# Side-chain edits to a minibinder against the Helicobacter ATP synthase epsilon chain

The starting design was a 94-residue minibinder that sat with its first helix and first strand against the Helicobacter ATP synthase epsilon chain. All structures and binding outcomes described here were computed predictions, not measurements.

Target sequence: MENLTLSIVTPYGSIYNGEVKYVVIPGSEGEFGVFPGHCNLLSLLKVGVIEFENLEGNKGLVAINWGHAQISDTDVNIIADGAVAIAGNTESEIVAAISDAKTLLKEASDDSALFGMVVSRVESDYKNFIK

Starting design: SRLRRQIRQVVAFLRFVIDYLRANVPEELFQILKPDLEIMIGFVRDLPNSGLSDDAEMMLEYDLNINQAMLFIKDGGDRYKFIVQGGEVVQVPN

Structure prediction before any mutation:
């Protein structure tokens, strides 16, 4: 199996570090997927959502306001100005994380459709999210 | 303004690219690559004088395999792609 090492950090600390099958990041032409063997790239990241799937098939979702990605054949390293992971052990913790993510995204963007897409994506599949 | 915020973010990213290259490529290559990035910074900083709307969206990528910065601008239905070539910023096909 091919793997990527994903690291997402902010000035306040690490948001995620682990092996993943792929990661989807918010790029200039919309979201694009990063898989093992991707070419070496430095990319500006816009307000949006990072989505990934760990090796167990559980999904992770992290809202960011903006940041930078360093992408290689084996690693994706993201430094975000602000980030909120959609994670929790209970439904109420996940709902609180969604609320925090919406606040971050609203402060970073006037695009109300972005908020709706985030909520819809999370609500349709939150049972499979990484805790 | 929204355009000026994006300009600040793109310039900050270009400076991150310079710092990354200084740390990760041989000094001789870095001295070849840095001037192009400074040229792109100057171009981006002058964009408020270009007639772009405040709703323009800007994005930049740096391809580490070919050592090329690519600036993307979307303004309404119009899309623009810019690179540095021959010491100048030039528009290229999308």
């Amino acid at each position: 199996m091919e793997n990527l090492t994903l690291s997402i950090v902010t000035p306040y600390g690490s948001i995620y570090n682990g092996e993943v099958k792929y990661v989807v990041i918010p790029g200039s032409e919309g979201e694009f997927g990063v898989f093992p063997g991707h070419c070496n790239l430095l990319s500006l990241l816009k307000v949006g959502v990072i989505e990934f799937e760990n090796l167990e098939g559980n999904k992770g979702l992290v809202a960011i306001n903006w940041g930078h990605a360093q992408i290689s054949d084996t690693d994706v390293n993201i430094i975000a100005d602000g980030a909120v992971a959609i994670a929790g052990n209970t439904e109420s913790e996940i709902v609180a994380a969604i609320s925090d993510a919406k606040t971050l995204l609203k402060e970073a963007s006037d695009d109300s459709a972005l908020f709706g897409m985030v909520v819809s994506r999370v609500e349709s599949d939150y049972k499979n999210f990484i805790k | 303004s929204r355009l000026r915020r994006q300009i600040r973010q793109v310039v900050a990213f270009l400076r991150f690219v310079i710092d990354y290259l200084r740390a990760n490529v041989p000094e001789e290559l870095f001295q070849i690559l840095k001037p192009d990035l400074e040229i792109m910074i100057g171009f981006v900083r002058d964009l408020p004088n270009s007639g772009l709307s405040d709703d323009a969206e800007m994005m930049l990528e740096y391809d580490l395999n070919i050592n090329q910065a690519m600036l993307f601008i979307k303004d309404g239905g119009d899309r623009y792609k810019f690179i540095v070539q021959g010491g100048e910023v030039v528009q290229v096909p999308n």

The binder's first strand paired with a target strand, backbone to backbone: binder L60 with target L44, and binder Y62 with target L42. At either end, the backbones of binder M58 and L64 hydrogen-bonded to target K46 and N40, respectively. From the first helix, F13, F16, V17 and Y20 gathered around target L42, with the aromatic rings also reaching target H68 or Q70. Toward the edges, binder Q6 hydrogen-bonded to target K46, binder Q9 rested on target W66, and binder M59 lay against target G27, S28, L44 and K46. All edited positions below are the binder's, and each trial was made from and compared with the incumbent, the best design up to that point.

Trial 1. R to Y at position 79, in the third strand, scored level with the starting design and was not kept. R79 had formed a salt bridge with target E29, whereas the tyrosine hydrogen-bonded to E29 and lay against it. Binder K81 took up a salt bridge with E29 and binder F72 met target S28, which may have offset the lost pairing.

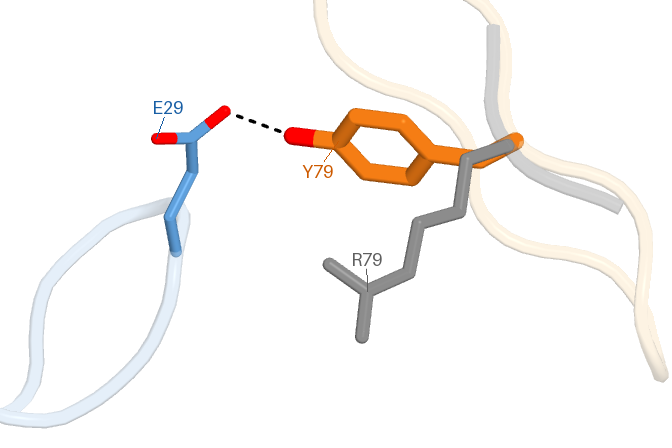
R to Y at position 79 beside target E29, with the old side chain in gray, the new one in orange and the target in blue. Each close-up shows one of several predicted models, with close polar atoms joined by dashes; a bond that most other predictions lack is treated as absent in the text.

Trial 2. F to W at position 16, in the first helix, was predicted to improve binding, and the variant became the incumbent. Both rings packed against target L42 and H68. Since the partners were unchanged, the larger indole probably covered the same patch more fully.

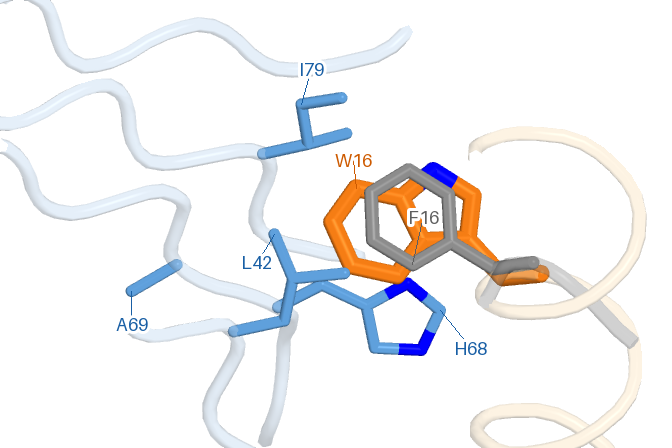
F to W at position 16, with target L42, H68, A69 and I79.

Trial 3. L to E at position 60 together with N to H at position 65 scored far below the incumbent. L60 had paired with the backbone of target L44, and N65, in the loop after the first strand, had hydrogen-bonded to target N40. The variant could not be placed reliably on the target, so its contacts were unknown. A charge beside the nonpolar target L44 may have been costly, but the effects of the two edits could not be separated.

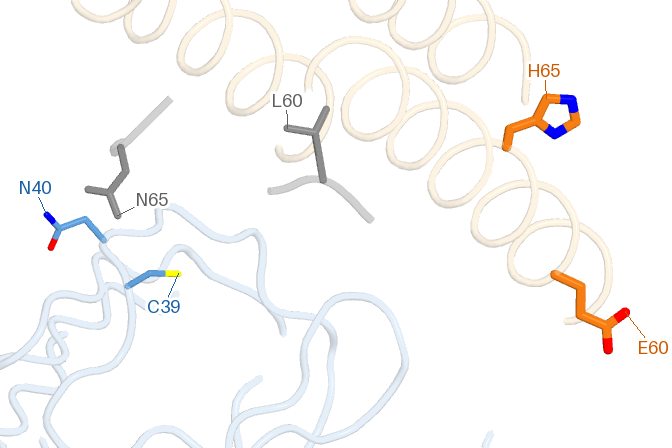
L to E at position 60 and N to H at position 65, laid onto the earlier design's pose, with target C39 and N40.

Trial 4. Y to R at position 62, in the first strand, was predicted to impair binding severely. Y62 had both paired with the backbone of target L42 and packed against that residue. With arginine, no dependable bound arrangement emerged. A flexible, charged side chain was probably a poor substitute for a ring in the nonpolar cluster around target L42.

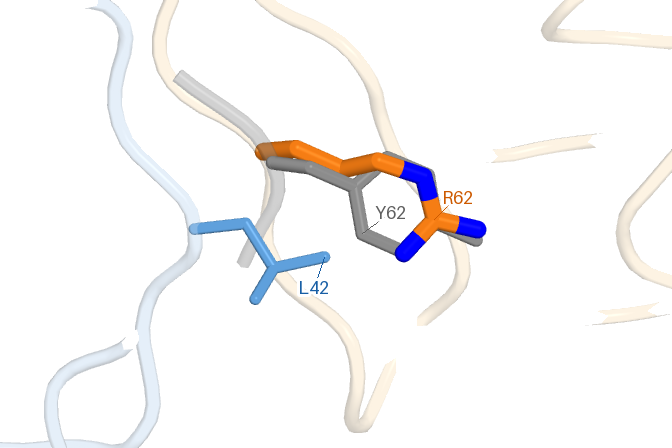
Y to R at position 62, superimposed on the earlier design's pose, with target L42.

Trial 5. R to T at position 5 and V to I at position 10, both in the first helix, left predicted binding about unchanged, and neither was retained. R5 had only grazed target A108, and threonine made no consistent contact. Isoleucine, like valine, stayed at the fringe of target L44. Neither position appeared to bear much of the interface.

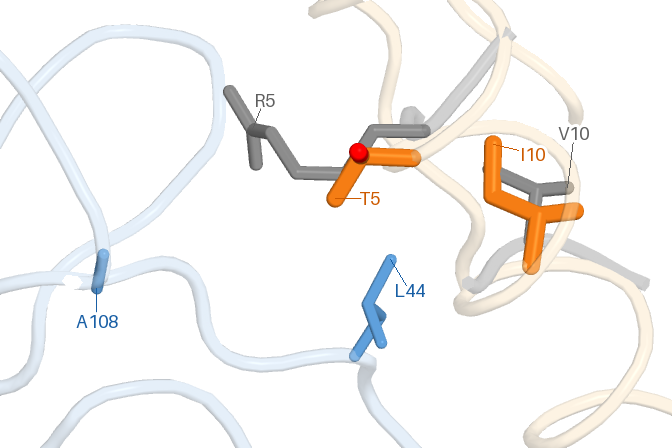
V to I at position 10 and R to T at position 5, with target L44 and A108.

Trial 6. D to N at position 63, in the first strand, scored about the same as the incumbent, which stayed in place. Acid and amide alike made only glancing contact with target N40 and L41, suggesting that the charge mattered little here. Binder R2 gained packing against target D110 without evident benefit.

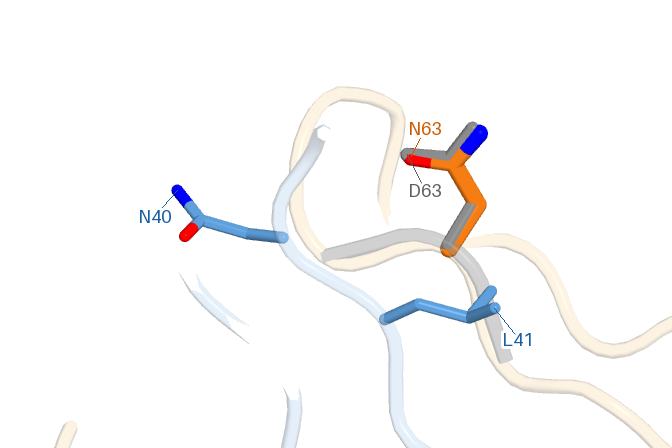
D to N at position 63, with target N40 and L41.

Trial 7. E to N at position 57, in the first strand, made no clear difference to predicted binding and was set aside. A salt bridge with target K46 became a hydrogen bond, and binder N65 lost its hydrogen bond to target N40. A neutral polar partner seemed to serve K46 about as well as an acid from this position.

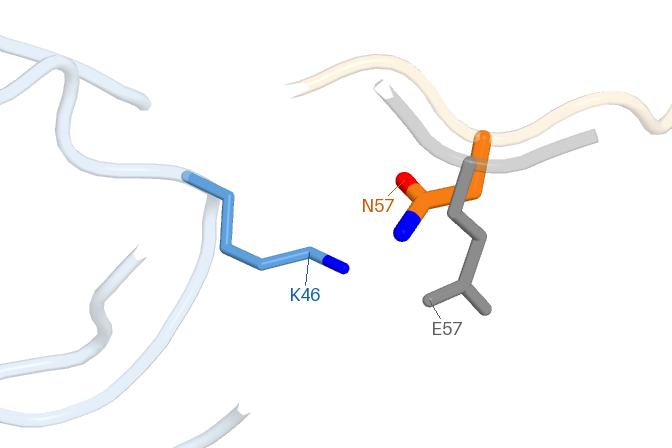
E to N at position 57, with target K46.

Trial 8. Q to R at position 6, combined with W to F at position 16, scored below the incumbent. Q6 had only brushed target K46 in the incumbent, and arginine found no stable partner. F16 packed against target L42, H68 and Q70, and binder M59 gained contact with target L45. Reversing the favorable edit of trial 2 probably explained at least part of the decline, although a positive charge near target K46 may have added to it.

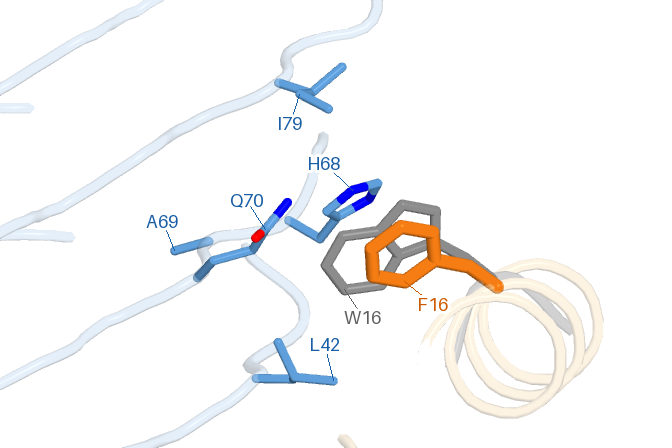
W to F at position 16, with target L42, H68, A69, Q70 and I79.

Trial 9. R to M at position 2, near the start of the first helix, scored on a par with the incumbent and was not adopted. In the incumbent, R2 formed a salt bridge with target D110, which methionine scarcely reached. Salt bridges at an interface's edge often contribute little because water competes for both charges, and that may have applied here.

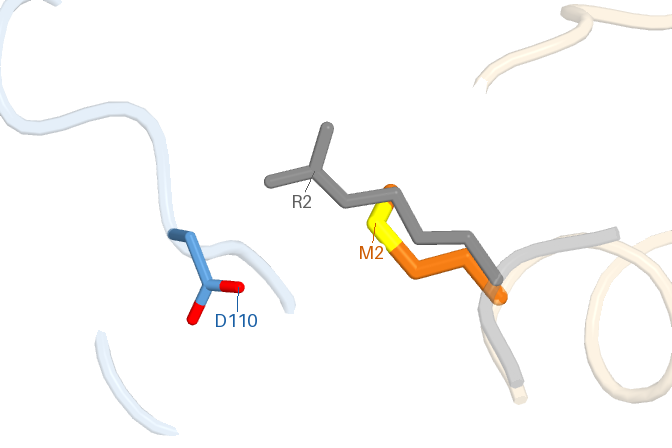
R to M at position 2, with target D110.

Trial 10. R to K at position 2 had little predicted effect, so arginine remained. Lysine preserved the positive charge, but the salt bridge with target D110 gave way to marginal contact. Together with trial 9, this suggested that the bridge was dispensable.

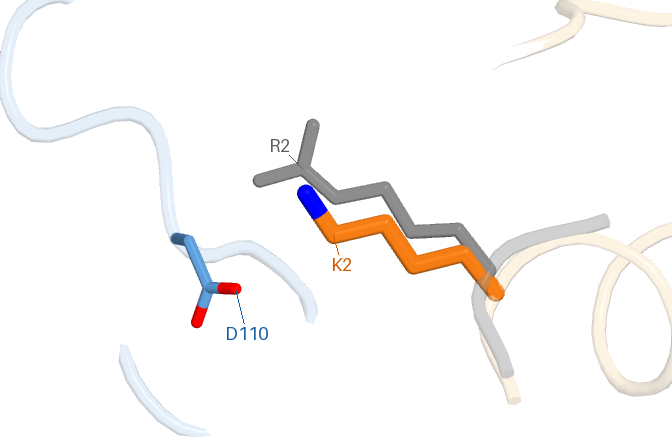
R to K at position 2, with target D110.

Trial 11. E to N at position 61, in the first strand, roughly matched the incumbent and did not replace it. E61 had hydrogen-bonded to target S28 and packed against S28 and L41. Asparagine stayed against target L41 and bonded to target S43 instead, while binder M59 lost contact with target L44. Exchanging one serine partner for another appeared to be an even trade.

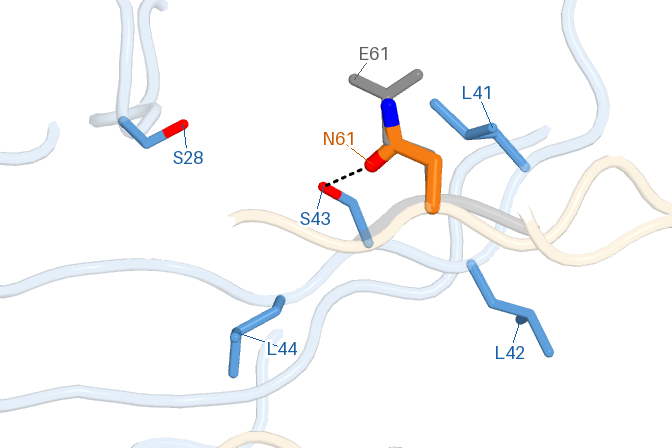
E to N at position 61, with target S28, L41, L42, S43 and L44.

Trial 12. L to S at position 64, in the loop after the first strand, was predicted to impair binding. Serine kept the backbone hydrogen bond and the packing with target N40 but no longer reached target L42. The loss therefore pointed to the leucine side chain as a useful part of the nonpolar cover over L42.

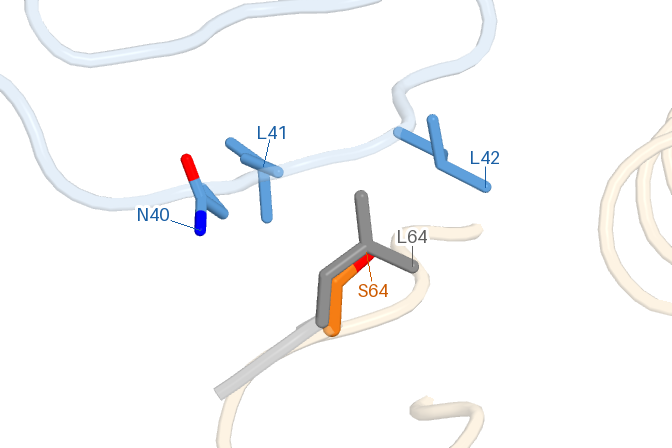
L to S at position 64, with target N40, L41 and L42.

Trial 13. M to S at position 59, in the first strand, scored above the incumbent and was carried forward with W16. Methionine had touched target G27, S28, L44 and K46, whereas serine packed against S28 alone, and binder F72 gained contact with target E29. The small polar side chain may have let the binder settle more comfortably against this polar target loop, though the contacts did not establish the cause.

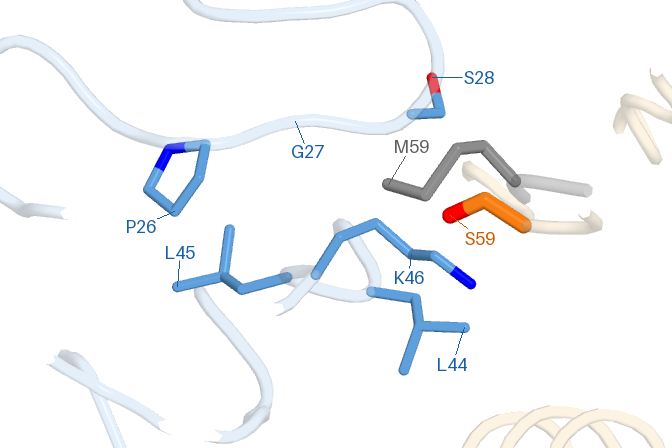
M to S at position 59, with target P26, G27, S28, L44, L45 and K46.

Trial 14. M to L at position 58, in the first strand, left predicted binding much as it was and was not kept. Both residues hydrogen-bonded to target K46 through the backbone, an interaction that a swap between similar nonpolar side chains would be expected to preserve.

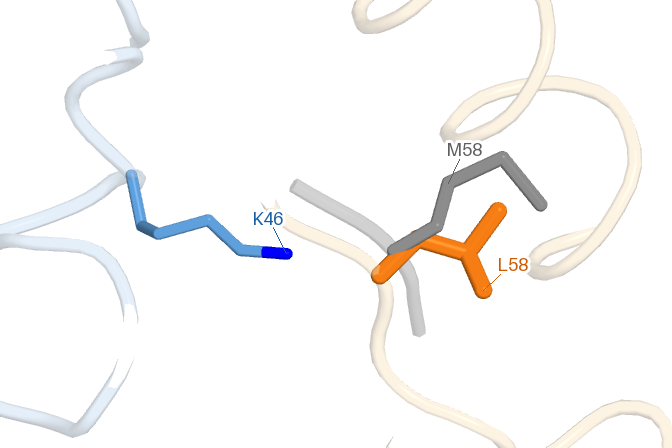
M to L at position 58, with target K46.

Trial 15. L to W at position 60 scored far below the incumbent. Tryptophan retained the backbone pairing with target L44 and added packing against it, but binder M58 lost its backbone hydrogen bond to target K46. The bulky ring may have pushed that end of the strand out of position, at a cost greater than any benefit from the added contact.

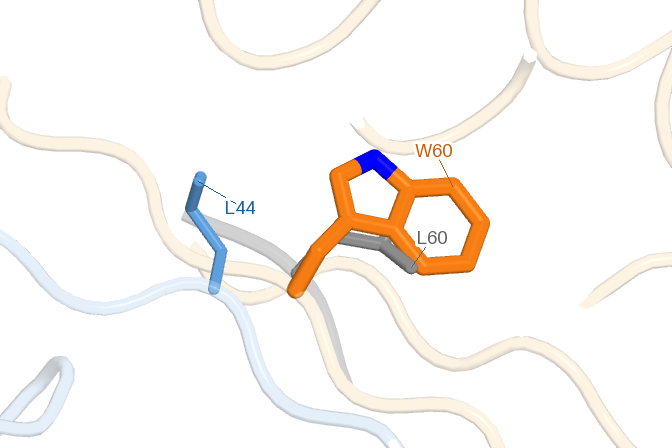
L to W at position 60, with target L44.

Trial 16. Q to W at position 9 and L to I at position 60 were together predicted to impair binding. W9 kept the glutamine's contact with target W66 and also reached target L44. I60 maintained the backbone pairing and likewise pressed against target L44, while binder E61 lost its packing with target S28. Crowding around L44 from both helix and strand was a plausible cause, but neither edit was tested alone.

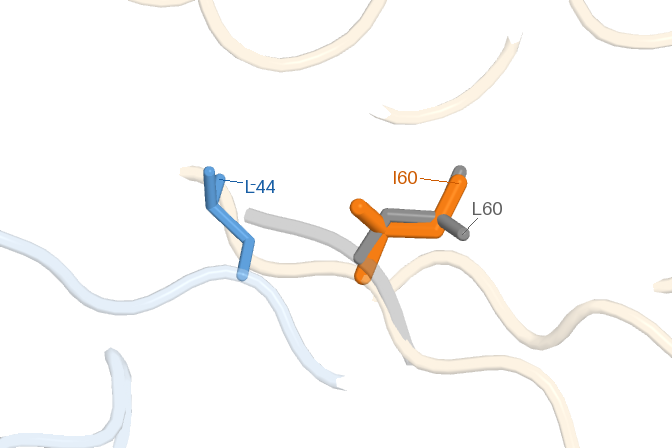
L to I at position 60, with target L44.

Trial 17. V to I at position 10 with E to K at position 61 scored below the incumbent. Position 10 again hardly met target L44. Lysine stayed against target L41 but gave up the glutamate's hydrogen bond and packing with target S28. Binder F72 also lost contact with target S28 and E29, and binder R2 lost its bridge to target D110. Because I10 had been tolerated in trial 5, lysine was the likelier cause, although it was not isolated. Unlike the asparagine of trial 11, it formed no replacement hydrogen bond.

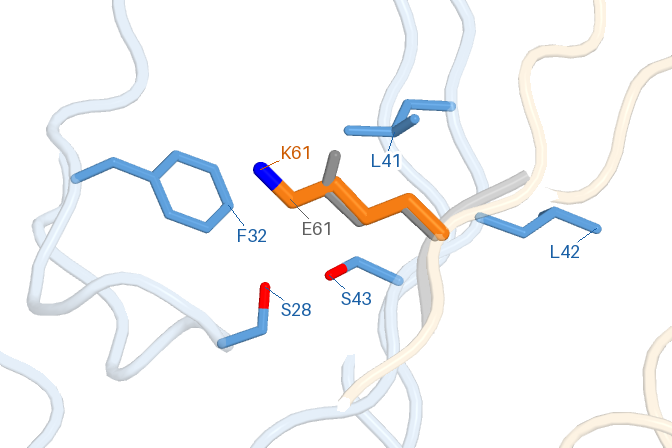
E to K at position 61, with target S28, F32, L41, L42 and S43.

Trial 18. Q to D at position 6 and L to A at position 60 were jointly predicted to improve binding, and both were kept. Aspartate turned a hydrogen bond with target K46 into a salt bridge. A60 preserved the pairing with target L44 and added a backbone hydrogen bond to target S28. Binder S59 also gained a hydrogen bond to S28, while binder E61 lost its contacts there. The charge pair, a closer fit of the strand, or both may have produced the gain.

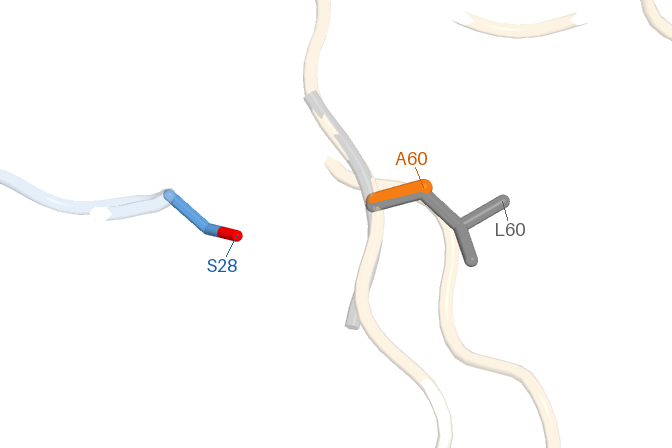
L to A at position 60, with target S28.

The best design overall was that of trial 18, which differed from the start by D6, W16, S59 and A60. It scored far above the starting design, and its interface was predicted with confidence.

Final design: SRLRRDIRQVVAFLRWVIDYLRANVPEELFQILKPDLEIMIGFVRDLPNSGLSDDAEMSAEYDLNINQAMLFIKDGGDRYKFIVQGGEVVQVPN

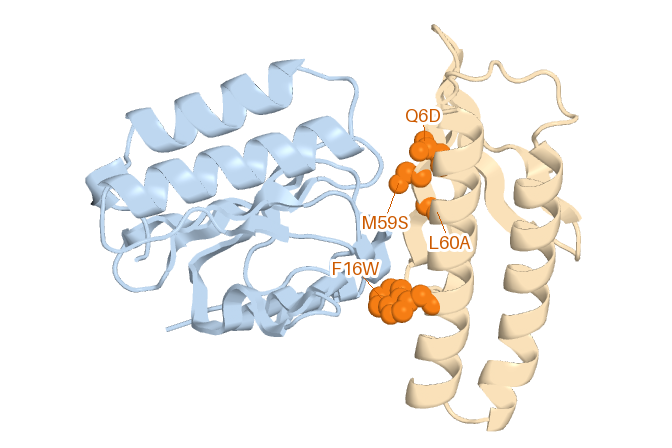
The whole final complex, with the target in pale blue, the binder in pale orange and the side chains that differ from the start as orange spheres.

Against this target, the predictions favored a binder that paired a strand with the target's backbone and enclosed target L42 in nonpolar side chains. Binder positions 58, 60, 62 and 64 supplied the backbone hydrogen bonds, while F13, W16, V17, Y20, Y62 and L64 formed the enclosure. Single edits supported tryptophan over phenylalanine at 16, tyrosine over arginine at 62 and leucine over serine at 64. The roles of positions 13, 17 and 20 rested on modelled contacts alone.

Near target S28 and K46, the predictions favored small or acidic binder residues: serine at 59, and alanine at 60 in combination with aspartate at 6. Position 61 accepted glutamate or asparagine, and the edits tried at 2, 5, 57, 58, 63 and 79 made little difference. The clearest choices to avoid were a bulky ring at 60, arginine at 62 and a small polar residue at 64. Glutamate or isoleucine at 60, lysine at 61, arginine at 6, tryptophan at 9 and histidine at 65 also warranted caution, though each was disfavored only as part of a pair.